# Reshaping a helical minibinder for a KTSC domain

The target, a KTSC domain-containing protein from Pseudomonadota: MSKLSAINMQQIESSQIHSIGHDSVSNTLAIRFKSKGEPAALYHYKNVSADEYAAFSGAESIGSHFYRNIKADTDRYPFQRINEKKDDE

The starting minibinder, 66 residues long: SLSEIRREKKQLKKKKEKLEKKAKKLKKKGGGAEEAVEALEAELAFIRFQLEALDDVEKEEEAANQ

A model of the two together, with the target as the first chain:
Amino acid sequence: MSKLSAINMQQIESSQIHSIGHDSVSNTLAIRFKSKGEPAALYHYKNVSADEYAAFSGAESIGSHFYRNIKADTDRYPFQRINEKKDDE
Amino acid sequence: SLSEIRREKKQLKKKKEKLEKKAKKLKKKGGGAEEAVEALEAELAFIRFQLEALDDVEKEEEAANQ
């Protein structure tokens, strides 16, 4: 199925994150990280509600919010890196 | 706490160094390792984000203690 498809991403002002997005059907937070100033790896975090995404995306420091609220609870928010190269073929 | 934050930064820096060495070794092996190198570089990008997030958390805690 299309877990790699179509989470709408918005660019943010960050040295380490290029863009973030959320899919309310699957409760998936998407974060695209930067490498060498360019968009790079895409990660999905599960069990992130729309309310939790709103708090994350609206935080004064997205990095601090992520650390305190999402990273701290890996059992609640499992994650995976998304392999995008096969889909481009 | 500041001590927990600093401990986690140290652990992440150690992990970063190990993965950087592993990526160098995989690049020297050449063909067939490109996906593994990209996976390591993706993990490194995530570690860099975590280190910067922890820097922000540390600054917040230090400011609160003044």

The site centres on the target's aromatic F33, Y43, F66 and Y67, bordered by polar S15 and Q16 and basic R68, K71, R81 and K85. The binder lays its second helix across this surface, with F46 and F49 in the middle.

All structures and outcomes here are predicted, and none comes from measurement. Each design is compared with the working design, the best so far.

## 1. E8A+E38K+E60I

After these replacements, does the binder hold the target more or less avidly?

Result: Far less avidly, by prediction. The three glutamates formed salt bridges with target K71, K85 and R68, respectively. Losing them, and putting a lysine near K85, probably spoils the charge match.

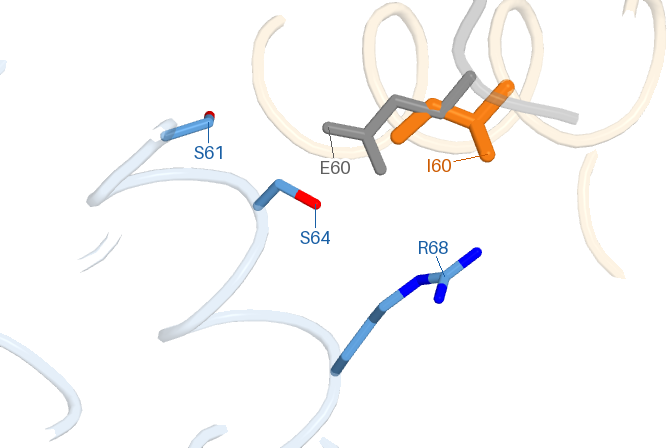
E60I beside target S61, S64 and R68, with the old side chain gray, the new one orange and target residues blue. In every panel, a dashed line is a polar contact in that particular model; the text counts only contacts that most of the models share.

## 2. A53S+L54T

Does this variant gain or lose affinity?

Result: Neither; predicted affinity is about the same, so the starting design stays. Binder S53 adds a hydrogen bond to the backbone of target G63, with no evident benefit, while T54 rests against target Y67 as leucine did.

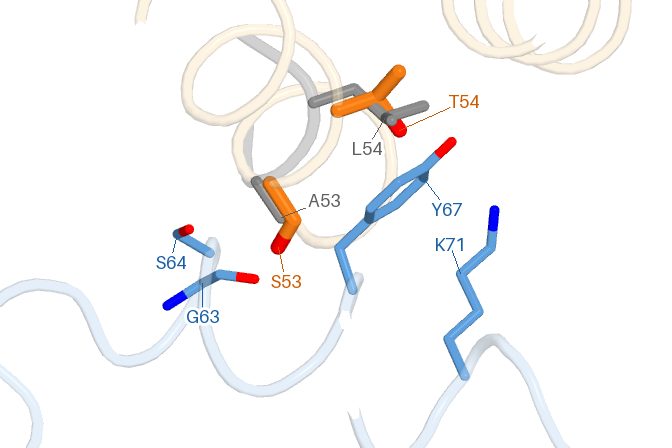
A53S+L54T near target G63 and Y67.

## 3. E43R+R48V+F49Y+E60Q

Do these replacements weaken binding?

Result: Yes, predicted binding falls sharply. No reliable bound structure emerges, but tyrosine's hydroxyl may fit poorly where F49 met target I17, F33 and F66, and glutamine cannot keep the salt bridge to target R68.

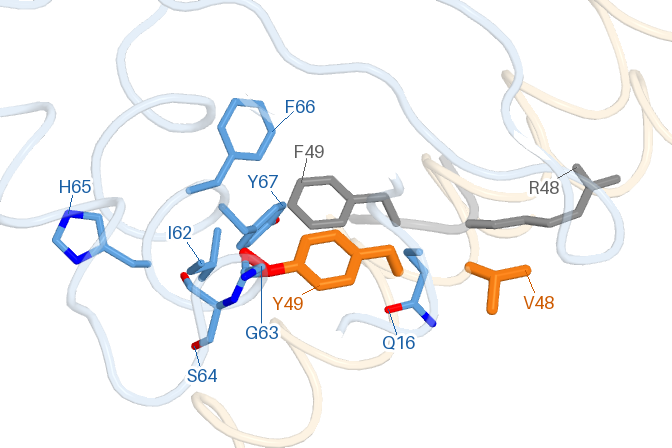
F49Y+R48V near target Q16, G63 and F66.

## 4. E35R+R48A+F49I

Is binding tighter or looser after these replacements?

Result: Much looser, in the prediction. Binder E35 and R48 only grazed the target, so suspicion falls on position 49, where isoleucine may not fill the space the ring occupied.

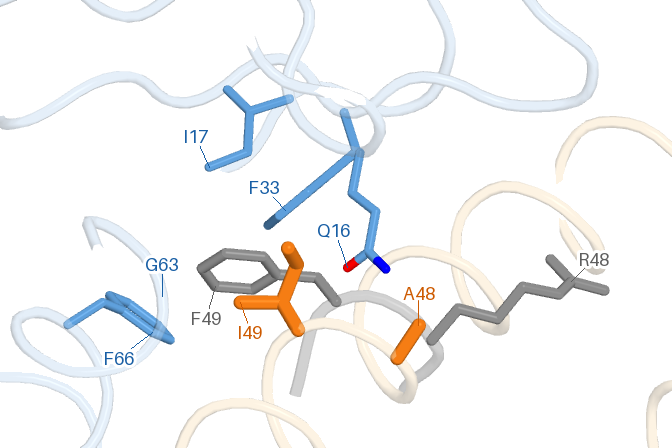
F49I+R48A near target Q16, I17, F33 and F66.

## 5. A42F+E52Y

Does this pair raise or lower affinity?

Result: It lowers predicted affinity. Binder A42 sat against target R81, with a backbone hydrogen bond to Y43, and binder E52 hydrogen-bonded to target S15. Bulky rings could disturb either spot, though their placement is uncertain.

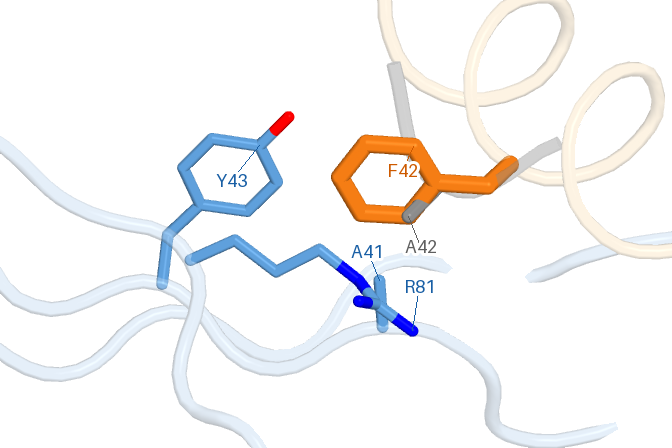
A42F beside target A41, Y43 and R81.

## 6. F46H+A53S

Does this pair weaken binding?

Result: No, it strengthens predicted binding and becomes the working design. Histidine keeps phenylalanine's packing against target F33 and Y43, trades F66 for F79, and hydrogen-bonds to target Y45. Binder S53 again bonds to the backbone of target G63.

Since A53S made no clear difference alongside L54T, histidine is the likelier contributor, offering both a flat ring and a polar edge. It is not tested alone, however.

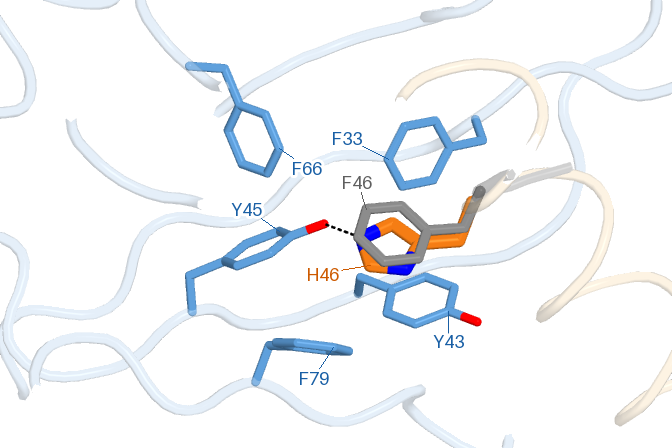
F46H among target F33, Y43, Y45, F66 and F79.

## 7. E34Y+Q50W+L54M+E60N

Does this design bind more or less avidly?

Result: Less avidly, as modelled. Binder W50 reaches target F66 and F79, and M54 stays against target Y67. But N60 loses glutamate's hydrogen bond to target S64 and salt bridge to R68, which may outweigh the added packing.

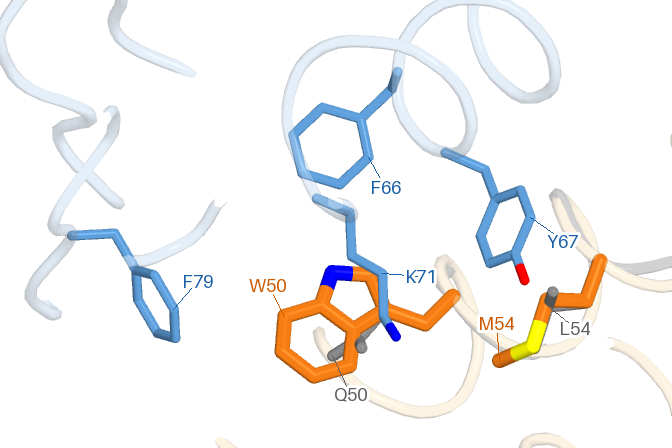
Q50W+L54M near target F66, Y67, K71 and F79.

## 8. A45F+F49I+E52Q

Is affinity gained or lost here?

Result: A large loss is predicted. The central ring at binder position 49 disappears again, while a new one at 45 may crowd target F33 and K34. Without a dependable structure, both explanations are tentative.

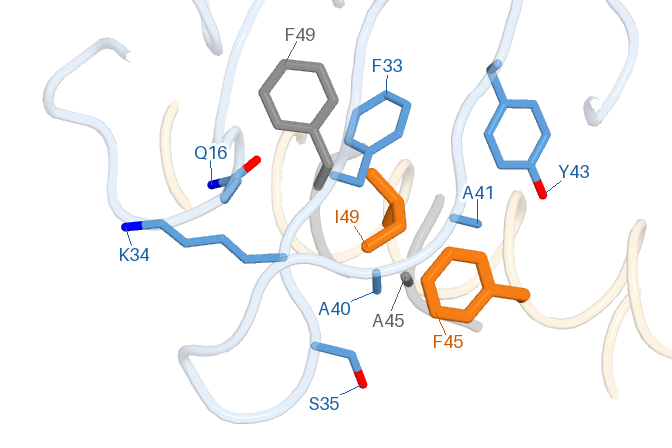
F49I+A45F near target Q16, F33 and K34.

## 9. E4K+A39E+H46I+F49W

Does this combination weaken binding?

Result: No, computed binding improves, and all four replacements carry forward. W49 keeps phenylalanine's partners and also reaches target I31 and I62, suggesting that the larger ring fills the hydrophobic site better.

Binder I46 still meets target F33 and Y43 but gives up F79 and the Y45 hydrogen bond, so it may be a passenger. Binder K4 and E39 make little or no contact.

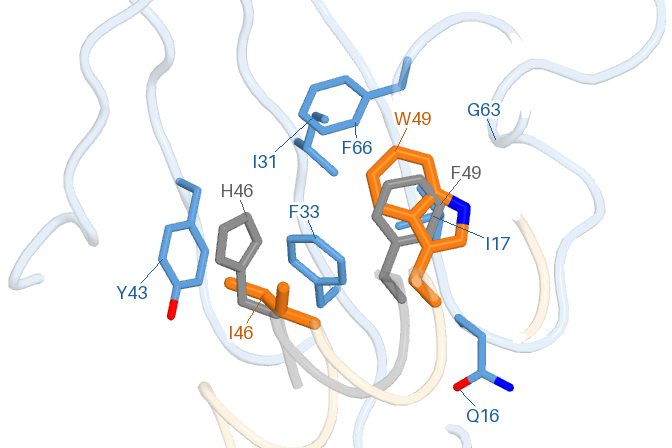
F49W+H46I among target I17, I31, F33, Y43 and F66.

## 10. I46V+E52H+S53H

Does the binder now hold on more or less tightly?

Result: Far less tightly, by prediction. Binder S53 lay against target G63, where histidine probably lacks room. The design also shortens the side chain at 46 and removes the glutamate that bonded to target Q16.

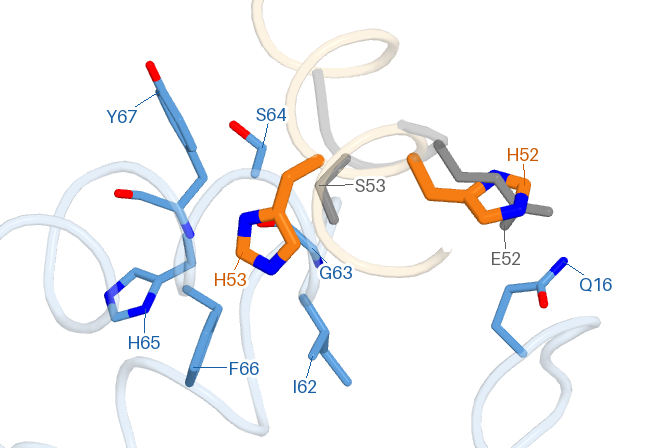
S53H+E52H laid onto the earlier pose, near target Q16 and G63.

## 11. A42R+A45I+S53D

Does this variant gain or lose affinity?

Result: It loses much of its predicted affinity. The geometry is unresolved, but arginine would face the like charge of target R81, and aspartate would press a charge against the backbone of target G63.

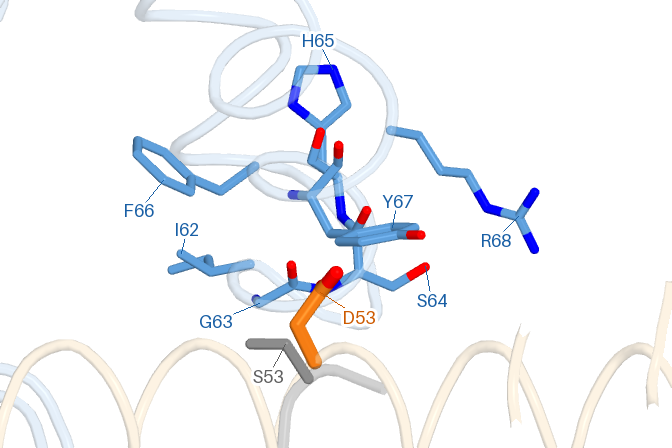
S53D laid onto the earlier pose, near target G63, S64 and Y67.

## 12. E43D+A45V

Do these replacements weaken binding?

Result: Yes, modelled binding is weaker. Binder V45 touches target F33 as alanine did, and D43 loses a marginal contact with target Y43. These small shifts do not explain the decline.

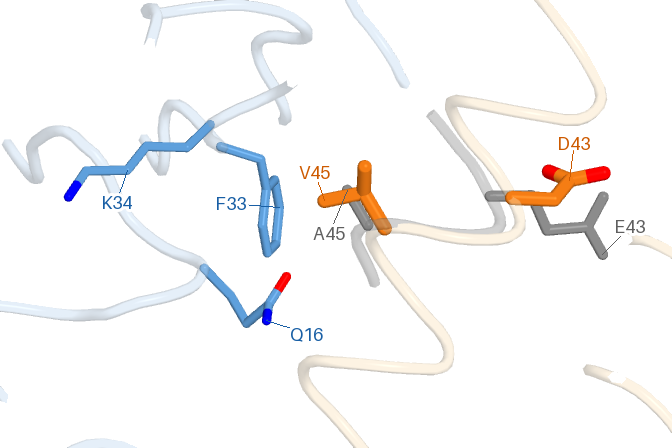
A45V+E43D with target Q16, F33 and K34.

## 13. E43G+I46H+L54T

Is binding more or less avid after these replacements?

Result: More avid, by prediction, making this the working design. Binder H46 recovers the hydrogen bond to target Y45 and packing against F79, now alongside the binder's W49. That plausibly explains the gain, since binder G43 and T54 keep much the same contacts as their predecessors. Elsewhere, binder V57 regains target R68, while W49 loses target I31 and D56 its bond to target S61.

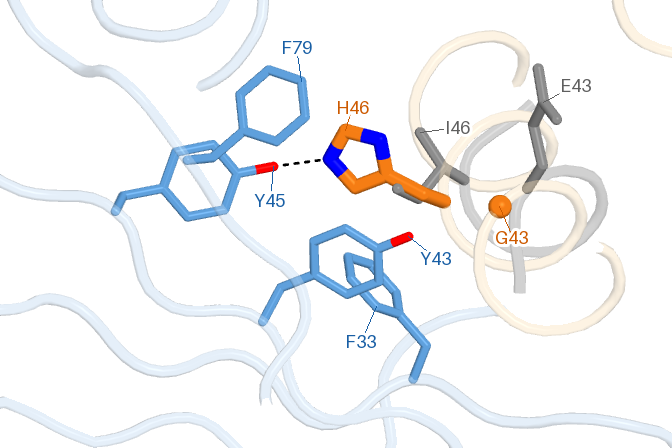
I46H+E43G near target F33, Y43, Y45 and F79.

## 14. A42V+W49I+T54M+V57W

Does affinity rise or fall?

Result: Predicted affinity falls steeply. Isoleucine is unlikely to match tryptophan's reach from target Q16 to F66, and every design with I49 has fared badly. Extra bulk at binder positions 42 and 57 may also contribute.

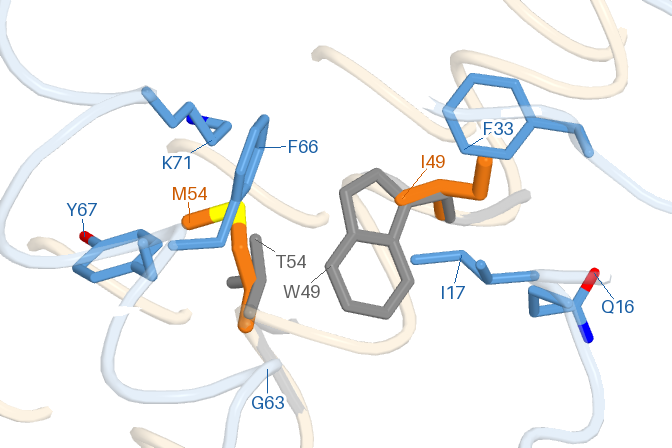
W49I+T54M laid onto the earlier pose, near target F33, F66 and Y67.

## 15. E39R+A42I

Does this pair weaken binding?

Result: Yes, greatly, as computed. Binder E39 had come to form a salt bridge with target R81, and arginine puts a like charge there instead. Binder I42 adds packing against target A41 and Y43, but binder K27 now lies near target K36. Repulsion is a plausible cause.

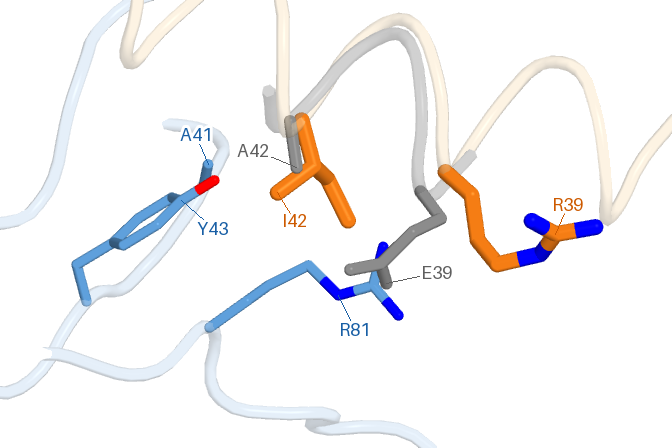
A42I+E39R beside target A41, Y43 and R81.

## 16. A45Q+H46Q+E60Y+E61Y

Does this design bind more or less avidly?

Result: Far less avidly, the prediction says. It removes both glutamates that paired with target R68, along with the ring nestled against target F33, Y43 and F79. Either loss could matter.

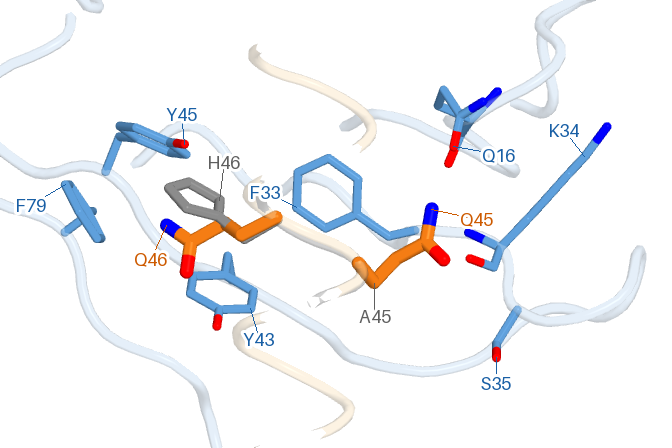
H46Q+A45Q laid onto the earlier pose, near target F33, Y43 and Y45.

## 17. G43F+R48G+E52L+T54D

Is affinity gained or lost with this set?

Result: A heavy loss is predicted, with no trustworthy bound structure. Leucine cannot keep the hydrogen bond to target S15, aspartate is probably a poor partner for target Y67, and glycine may loosen the binder's helix.

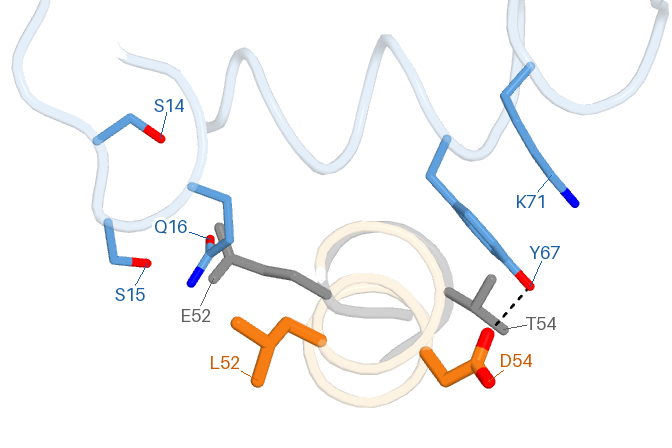
E52L+T54D near target S15, Q16 and Y67.

## 18. E8F+H46Y+D56H

Do these replacements weaken binding?

Result: Yes, expected binding drops sharply. On the binder's first helix, phenylalanine cannot reproduce E8's hydrogen bond to target Y67. Tyrosine may also be too long for histidine's place beside target Y45.

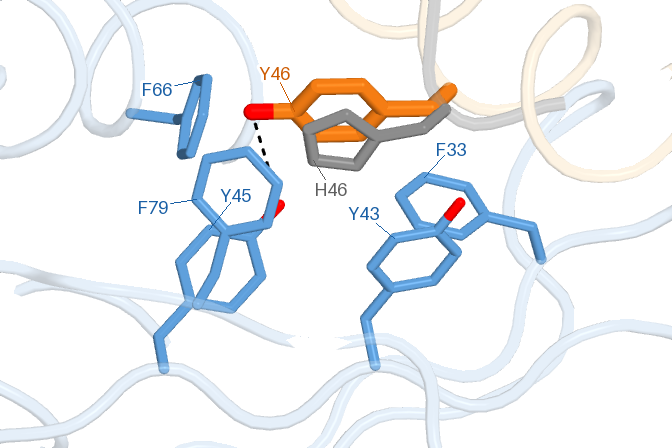
H46Y among target F33, Y43, Y45 and F79.

## 19. A45L+E52I+S53T+E60L

Is binding tighter or looser with these replacements?

Result: Much looser, as modelled. Hydrophobic side chains replace the glutamates that engaged target S15, S64 and R68, probably leaving those groups without partners. Threonine may also crowd target G63.

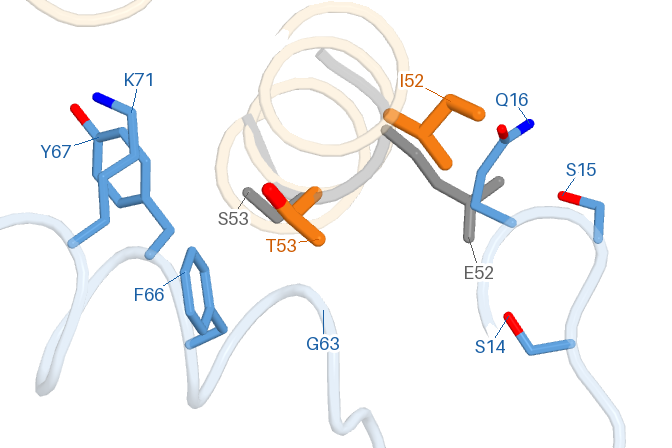
S53T+E52I laid onto the earlier pose, near target S15, Q16 and G63.

## What this target wants

The best is design 13, predicted to bind far better than the start, with a confidently modelled interface. It carries E4K+A39E+E43G+F46H+F49W+A53S+L54T.

Its sequence: SLSKIRREKKQLKKKKEKLEKKAKKLKKKGGGAEEAVEELEAGLAHIRWQLESTDDVEKEEEAANQ

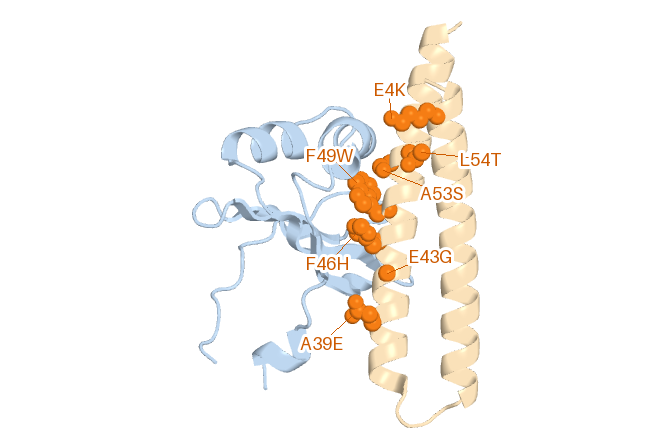
The final complex, with the target pale blue, the binder pale orange and side chains that differ from the start as orange spheres.

The predictions favor two rings at the heart of the binder's second helix: tryptophan at 49 for the hydrophobic patch around target I17, F33 and F66, and histidine at 46 to pack among aromatics while bonding to target Y45. Around them, they favor small residues, with alanine at 42 and 45 and serine or alanine at 53. Leucine or threonine at 54 and valine at 57 cover target Y67.

At the rim, they favor glutamates: E39 for target R81, E60 and E61 for target R68, E52 for target S15 and E8 for target Y67.

Replacements always come in groups here, so individual preferences remain inferences. Still, the predictions argue against isoleucine at 49, bulk at 42, 45 or 53, and trading those rim glutamates for neutral or positive side chains.